# Mutating a minibinder against an ESAT-6-like protein

Target, an ESAT-6-like protein from an unclassified Sarcina: MSDIAVNIASLSQSCENNRKNTIKLAEQRELLEKVADDLSRKWEGIASNSYFGRFNVKQDTLATVINGMQDVVNYEHKAVQIYRDANRIVNGLIDEMF

Starting minibinder, 88 residues: DKEELAELLEEAKELVEEVEEIFEEVLEEIKEEIEELEEENEEEGDDEEVKEAIEEMKKIVARMGKIQKKANDNLKKALEELEELLEQ

Folding the sequences together gives this model.
């Protein structure tokens, strides 16, 4: 029982750390997009239009992948909550026995 | 409920693997494109403001790589621990 409670607390902390990391990753991708967008306005050369068009497509792919990472964080959070609720019920039954 | 939790964990495991693979591929392609941009700037007069933007982009990409690796490793570890609890 105490081992399960310790594992749940550790998993909850890991879930929060993962949420923070995915937010930081999204912020860095947005920063990269802003820097590239500013550069595309300053770099009016002929080749730049093709480069920044391809770059934007890859940026959209990263945004989609980062959303996928957020979905995994949400799945992890749901699993931790299910375990936490189950542990509370088991502890209540044990208290009634003693 | 155990069946719901098992389905959730399986979906999460599959998504983590797919996300990791695609992210690494696309980020490497972005690194290569930044290097191409750097070479073109050197050929077209080596503008200092463009150089600074390119260096900033390289730093951002490096941070993204570090954050993604840490996040994926932690997600895999957490999912393995959850799977072990389910099997008890």
């Amino acid at each position: 029982m105490s081992d399960i409670a310790v594992n749940i607390a550790s998993l909850s902390q890991s879930c929060e750390n993962n949420r923070k990391n995915t937010i930081k990753l999204a912020e860095q991708r947005e920063l990269l997009e802003k820097v590239a967008d500013d550069l595309s306005r300053k770099w009016e050369g002929i080749a730049s239009n093709s480069y920044f068009g391809r770059f934007n497509v890859k940026q959209d792919t990263l945004a989609t992948v980062i959303n996928g990472m957020q979905d995994v964080v949400n799945y992890e959070h749901k699993a931790v909550q299910i375990y936490r609720d189950a542990n509370r019920i088991v502890n209540g039954l044990i208290d009634e026995m003693f | 409920d155990k069946e719901e939790l098992a389905e959730l964990l399986e979906e999460a495991k599959e998504l983590v693997e797919e996300v990791e693979e695609i992210f690494e591929e696309v980020l490497e392609e972005i690194k290569e494109e930044i290097e191409e941009l750097e070479e073109e700037n050197e050929e077209e007069g080596d503008d200092e403001e463009v150089k600074e933007a390119i260096e900033e982009m390289k730093k951002i990409v490096a941070r993204m790589g570090k954050i993604q690796k840490k996040a994926n490793d932690n997600l895999k570890k957490a999912l393995e621990e959850l799977e072990e609890l389910l099997e008890q």

The site was a long, largely hydrophobic surface on the target's helices. The binder's first helix ran from target Tyr83 and Tyr75, past Val72, Val65 and Leu62, to an aromatic cluster of Phe55, Phe52, Tyr51 and the loop residue Trp43. Its second helix returned along target Leu39, Leu32, Leu25 and Leu11. All structures and binding changes here were computed from predicted interfaces, not measured. Each mutant was made from, and compared with, the best design so far, called the parent.

1. According to the structural model, p.Glu44Gly left binding unaffected. Glu44, in the binder's loop, had hydrogen-bonded to target Trp43, whereas glycine made no lasting contact. The bond therefore seemed dispensable, and the starting design remained the parent.

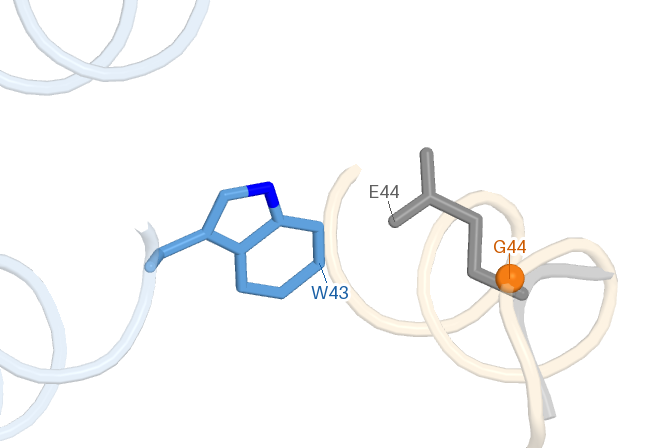
Binder p.Glu44Gly near target Trp43, with the old side chain in gray, the new residue in orange and the target in blue. Only one of the repeated predictions is pictured each time, with dashes for its possible hydrogen bonds; the description keeps to bonds found in a majority of the models.

2. What p.Lys70Gly did, basically, was leave predicted binding as it was. This second-helix lysine had only grazed target Asn21, so there was probably little to lose when glycine gave up the contact. The mutation was not kept.

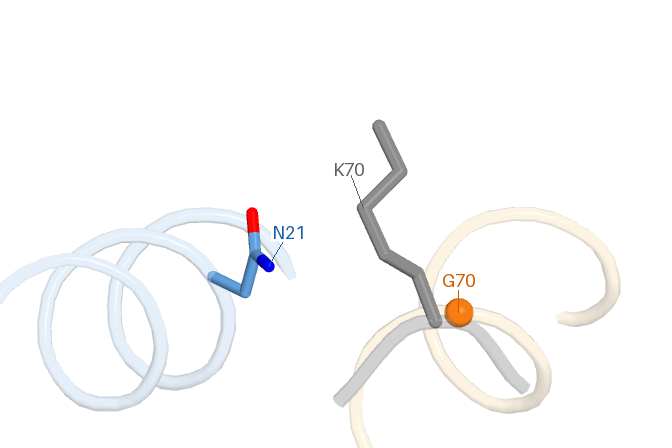
Binder p.Lys70Gly beside target Asn21.

3. Following p.Ile60Asn, the binder was predicted to bind more weakly. From the second helix, isoleucine had rested against target Gln28, Leu31 and Leu32. Asparagine retained only Leu32, and binder Arg63 lost its hydrogen bond to target Gln28. A polar amide was probably a poor cover for these leucines, and the parent stood.

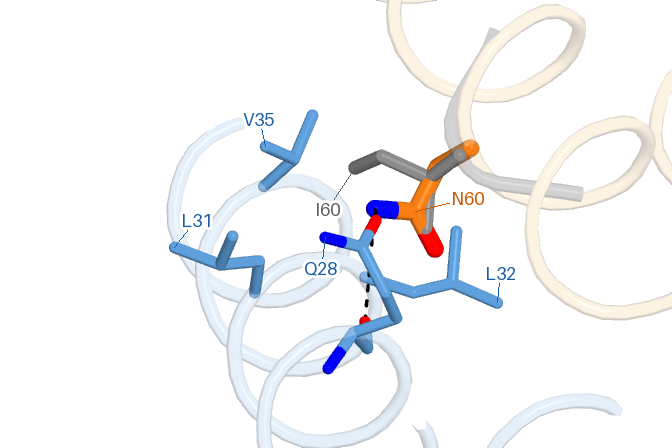
Binder p.Ile60Asn with target Gln28, Leu31, Leu32 and Val35.

4. Consider p.Leu37Met. Relative to the parent, predicted affinity was raised. Late in the first helix, methionine preserved leucine's contacts with target Trp43, Tyr51 and Phe52 and also reached Phe55. Binder Ile34 gained target Phe55 too, and binder Phe23 met target Ile66. The longer, flexible side chain may have fitted better among the rings, which are good partners for sulfur. This mutant became the parent.

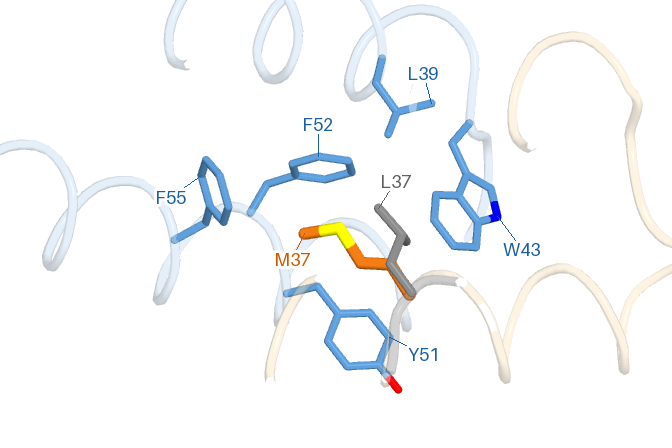
Binder p.Leu37Met among target Trp43, Tyr51, Phe52 and Phe55.

5. p.Val19Leu/p.Phe23Asp versus the parent: equivalent, as modelled. On the first helix, Leu19 touched target Val65, Gly68 and Met69, as valine had. Asp23 kept target Val65 but lost phenylalanine's contacts with Leu25, Leu62 and Ile66. New backbone hydrogen bonds linking binder Leu5 and Leu9 to target Tyr75 may have compensated, but the contacts did not really explain this tolerance. Neither mutation was retained.

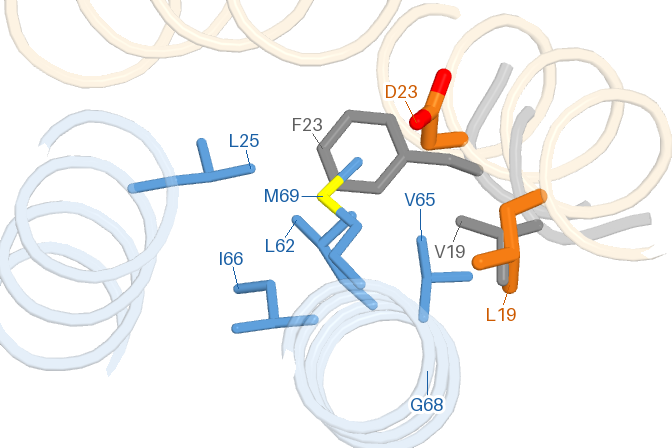
Binder p.Val19Leu/p.Phe23Asp with target Leu25, Leu62, Val65, Ile66, Gly68 and Met69.

6. When p.Glu40Asp/p.Leu85Phe was tried, binding held steady, per the model. First-helix Asp40 stayed against target Trp43 and Tyr51, adding a hydrogen bond to the latter. Near the binder's C-terminus, Phe85 kept leucine's contacts with target Asn7, Leu11 and Tyr83 and added a backbone hydrogen bond to Tyr83. The extra bonds brought no evident advantage, and the parent was unchanged.

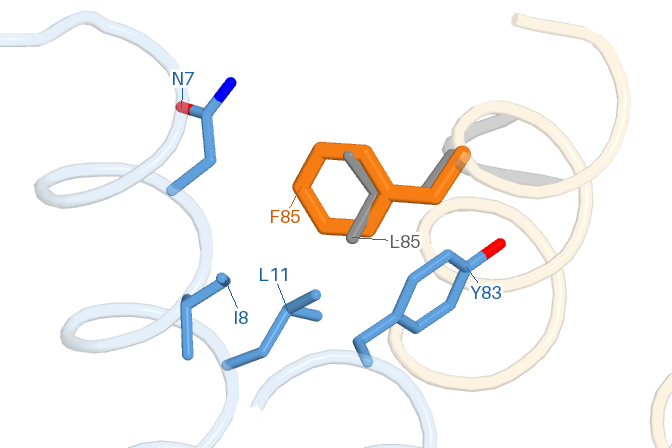
Binder p.Leu85Phe with target Asn7, Ile8, Leu11 and Tyr83.

7. According to the structural model, p.Met37Arg/p.Glu56Asp decreased binding. Binder Arg37 still met target Trp43 and Tyr51 but lost Phe52 and Phe55. On the second helix, the shorter Asp56 only brushed target Val35, where glutamate had packed. Placing a charge in the aromatic cluster was a plausible cost, although either mutation could have contributed. Both were discarded.

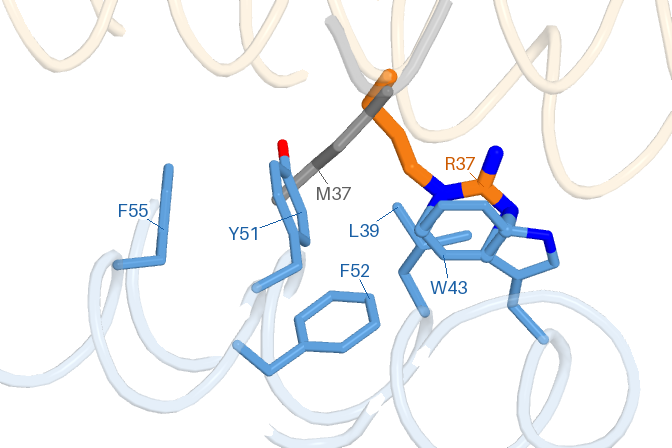
Binder p.Met37Arg among target Trp43, Tyr51, Phe52 and Phe55.

8. What p.Leu82Glu did, in essence, was leave computed binding unchanged. Near the end of the second helix, glutamate kept leucine's contacts with target Leu11, Ala79 and Tyr83, lost Glu76 and hydrogen-bonded to Tyr75. Finding a polar partner may have offset the cost of introducing a charge. The parent kept its leucine.

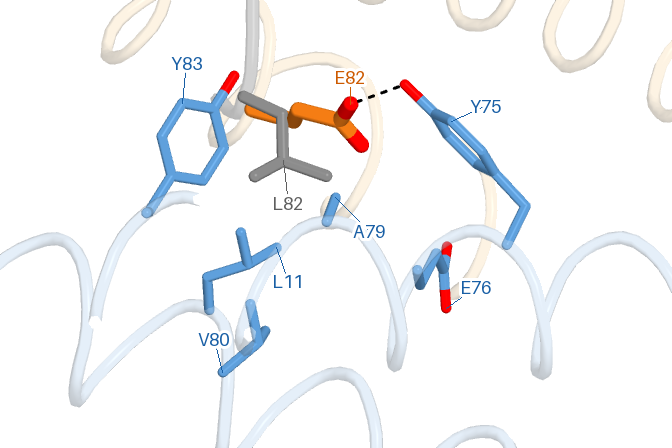
Binder p.Leu82Glu with target Leu11, Tyr75, Glu76, Ala79 and Tyr83.

9. Following p.Leu15Met/p.Glu44Pro, the binder was expected to bind as strongly as before. First-helix Met15 covered target Gly68 and Val72 just as leucine had, while Pro44 in the loop gave up a marginal contact with target Trp43. Binder Glu49 gained a salt bridge to target Lys42, but binder Met37 slipped off target Phe55. Neither mutation was carried forward.

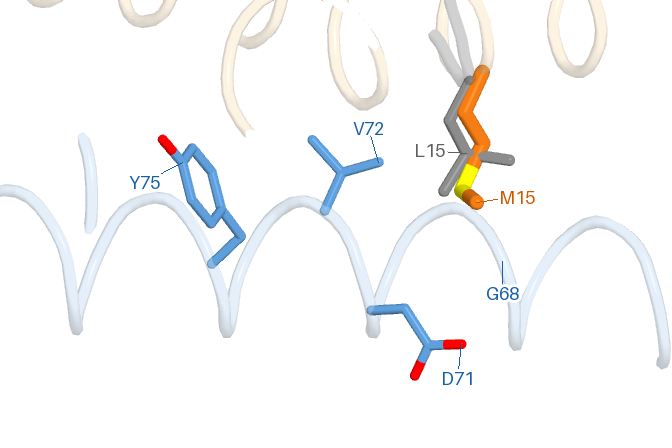
Binder p.Leu15Met with target Gly68, Asp71, Val72 and Tyr75.

10. Consider p.Val19Asn/p.Glu81Gln. Modelled affinity was raised relative to the parent. Binder Asn19 gave up valine's contacts with target Gly68 and Met69, but stayed on Val65 and hydrogen-bonded to its backbone. Second-helix Gln81 remained against target Leu11 and added hydrogen bonds to Ser10 and Ser14. Amides can both donate and accept such bonds, which may have suited these polar groups, though neither mutation was tested alone. Both passed into the new parent.

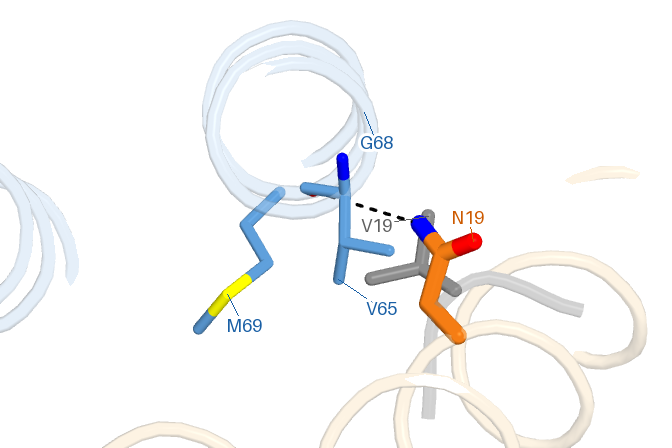
Binder p.Val19Asn with target Val65, Gly68 and Met69.

11. p.Met64Phe/p.Leu75Gln versus the parent: far weaker, by prediction. Both lay on the second helix. Phe64 kept target Leu25, Gln28 and Arg29 but exchanged Leu32 for Leu62 and Ile66. Gln75 still touched target Asn18, Met69 and Val72, trading a backbone hydrogen bond with Asn18 for a bond to the Met69 backbone. A rigid ring may have disturbed the fit, or an amide may have been costly to bury; the contacts could not settle which. The parent stood.

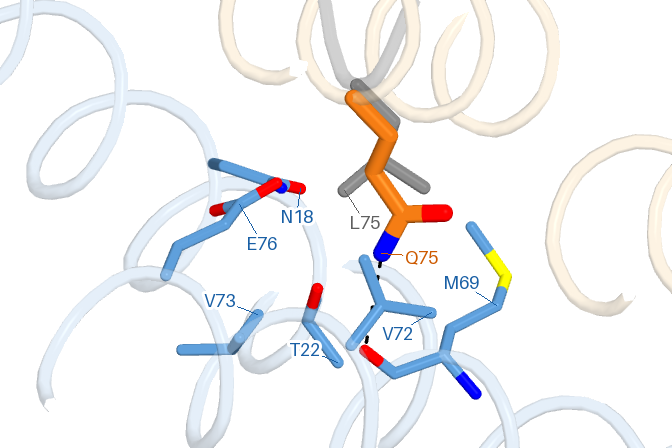
Binder p.Leu75Gln with target Asn18, Met69, Val72 and Val73.

12. When p.Asp1Glu/p.Leu15Val was tried, modelled binding held steady. The binder's first residue lost a glancing contact with target Ile82, and its smaller Val15 kept target Val72 but no longer reached Gly68. With leucine, methionine and valine all tolerated, position 15 seemed undemanding about hydrophobic size. Neither mutation was kept.

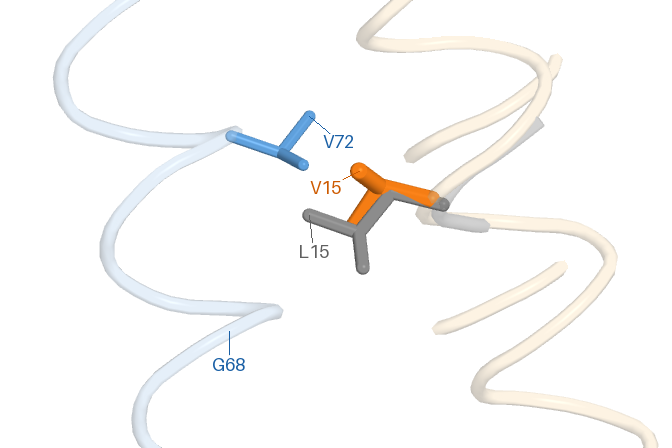
Binder p.Leu15Val beside target Gly68 and Val72.

13. According to the structural model, p.Ala12Ser/p.Val50Ile left binding unaffected. First-helix Ser12 added target Val72 to alanine's contact with Tyr75. Early in the second helix, Ile50 lay against target Leu39 and Trp43, as valine had. These modest changes apparently preserved the fit, and the parent remained.

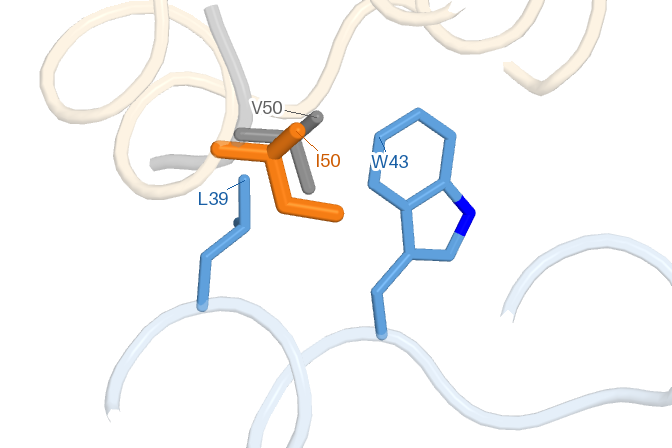
Binder p.Val50Ile beside target Leu39 and Trp43.

14. What p.Val50Lys did, basically, was leave predicted binding where it stood. Lysine maintained the contacts with target Leu39 and Trp43, probably through its hydrocarbon stem, with the charged tip free to face solvent. Nearby, binder Glu49 formed a salt bridge with target Lys42. The mutation was not adopted.

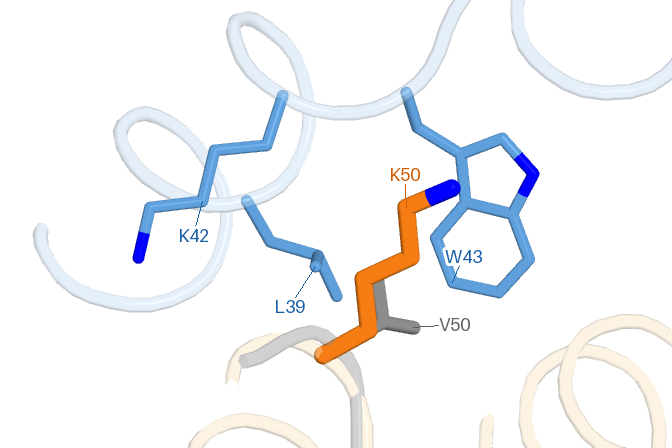
Binder p.Val50Lys with target Leu39, Lys42 and Trp43.

15. Following p.Ala53Leu, the binder was predicted to bind as strongly as before. This second-helix alanine had touched only target Leu39, whereas leucine also reached Val35, Asp38 and Lys42. Meanwhile, binder Met57 replaced Met37 against target Phe55. Broader contact did not translate into a gain, and alanine stayed.

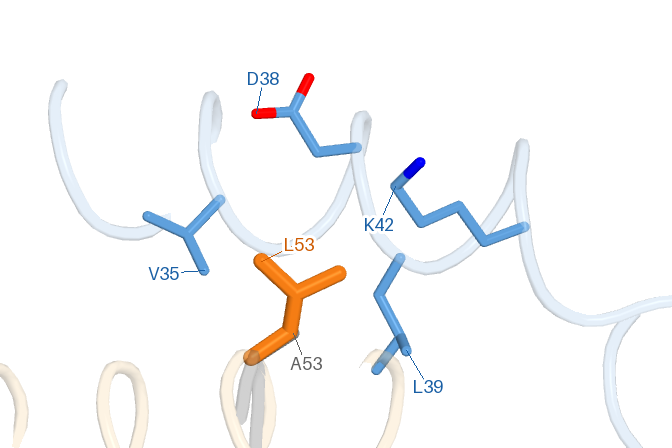
Binder p.Ala53Leu with target Val35, Asp38, Leu39 and Lys42.

16. Consider p.Ala12Gln/p.Asn74Gly. Relative to the parent, computed affinity was raised. Binder Gln12 lay against target Tyr75 as alanine had, and second-helix Gly74 preserved asparagine's backbone hydrogen bond to target Asn18, so the local contacts did not explain the gain. Elsewhere, binder Lys2, Glu36 and Lys70 picked up target Tyr83, Tyr51 and Asn21, respectively, perhaps through a small shift of the helices. The mutations were kept together, their separate contributions unknown.

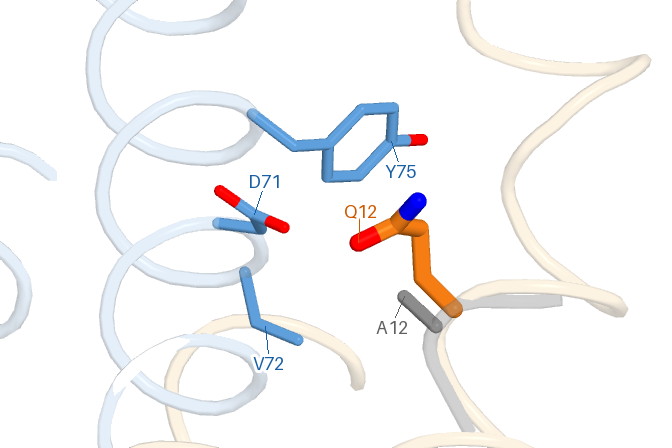
Binder p.Ala12Gln with target Asp71, Val72 and Tyr75.

The best design carried p.Ala12Gln/p.Val19Asn/p.Leu37Met/p.Asn74Gly/p.Glu81Gln. It was predicted to bind far better than the starting design, and its interface was modelled with confidence.

Final sequence: DKEELAELLEEQKELVEENEEIFEEVLEEIKEEIEEMEEENEEEGDDEEVKEAIEEMKKIVARMGKIQKKANDGLKKALEQLEELLEQ

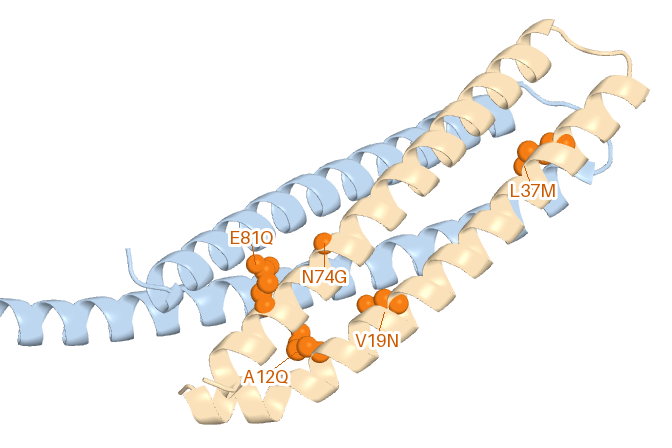
The final complex, with the target in pale blue, the binder in pale orange and side chains that differ from the start as orange spheres.

For this target, the predictions favored a helical pair with a long hydrophobic face and well-placed polar groups. Against the target's aromatic cluster, binder position 37 did best with flexible methionine. Position 60 favored hydrophobic isoleucine over asparagine against target Leu31 and Leu32. Binder Met64, on target Leu25 and Leu32, and binder Leu75, on target Met69 and Val72, appeared worth preserving, although they were only changed together. Binder Leu5, Ile30 and Met57 also supplied packing, and Glu33 formed salt bridges to target Arg54 and Lys58, but none of these was varied.

The predictions also favored amides at binder positions 19 and 81 as a pair, and Gln12 together with Gly74. Gln81's hydrogen bonds to target Ser10 and Ser14 persisted in the final model, whereas Asn19's bond did not. Binder positions 15, 44 and 50 tolerated several residues. The changes to avoid, by prediction, were asparagine at 60, arginine at 37 with aspartate at 56, and above all phenylalanine at 64 with glutamine at 75.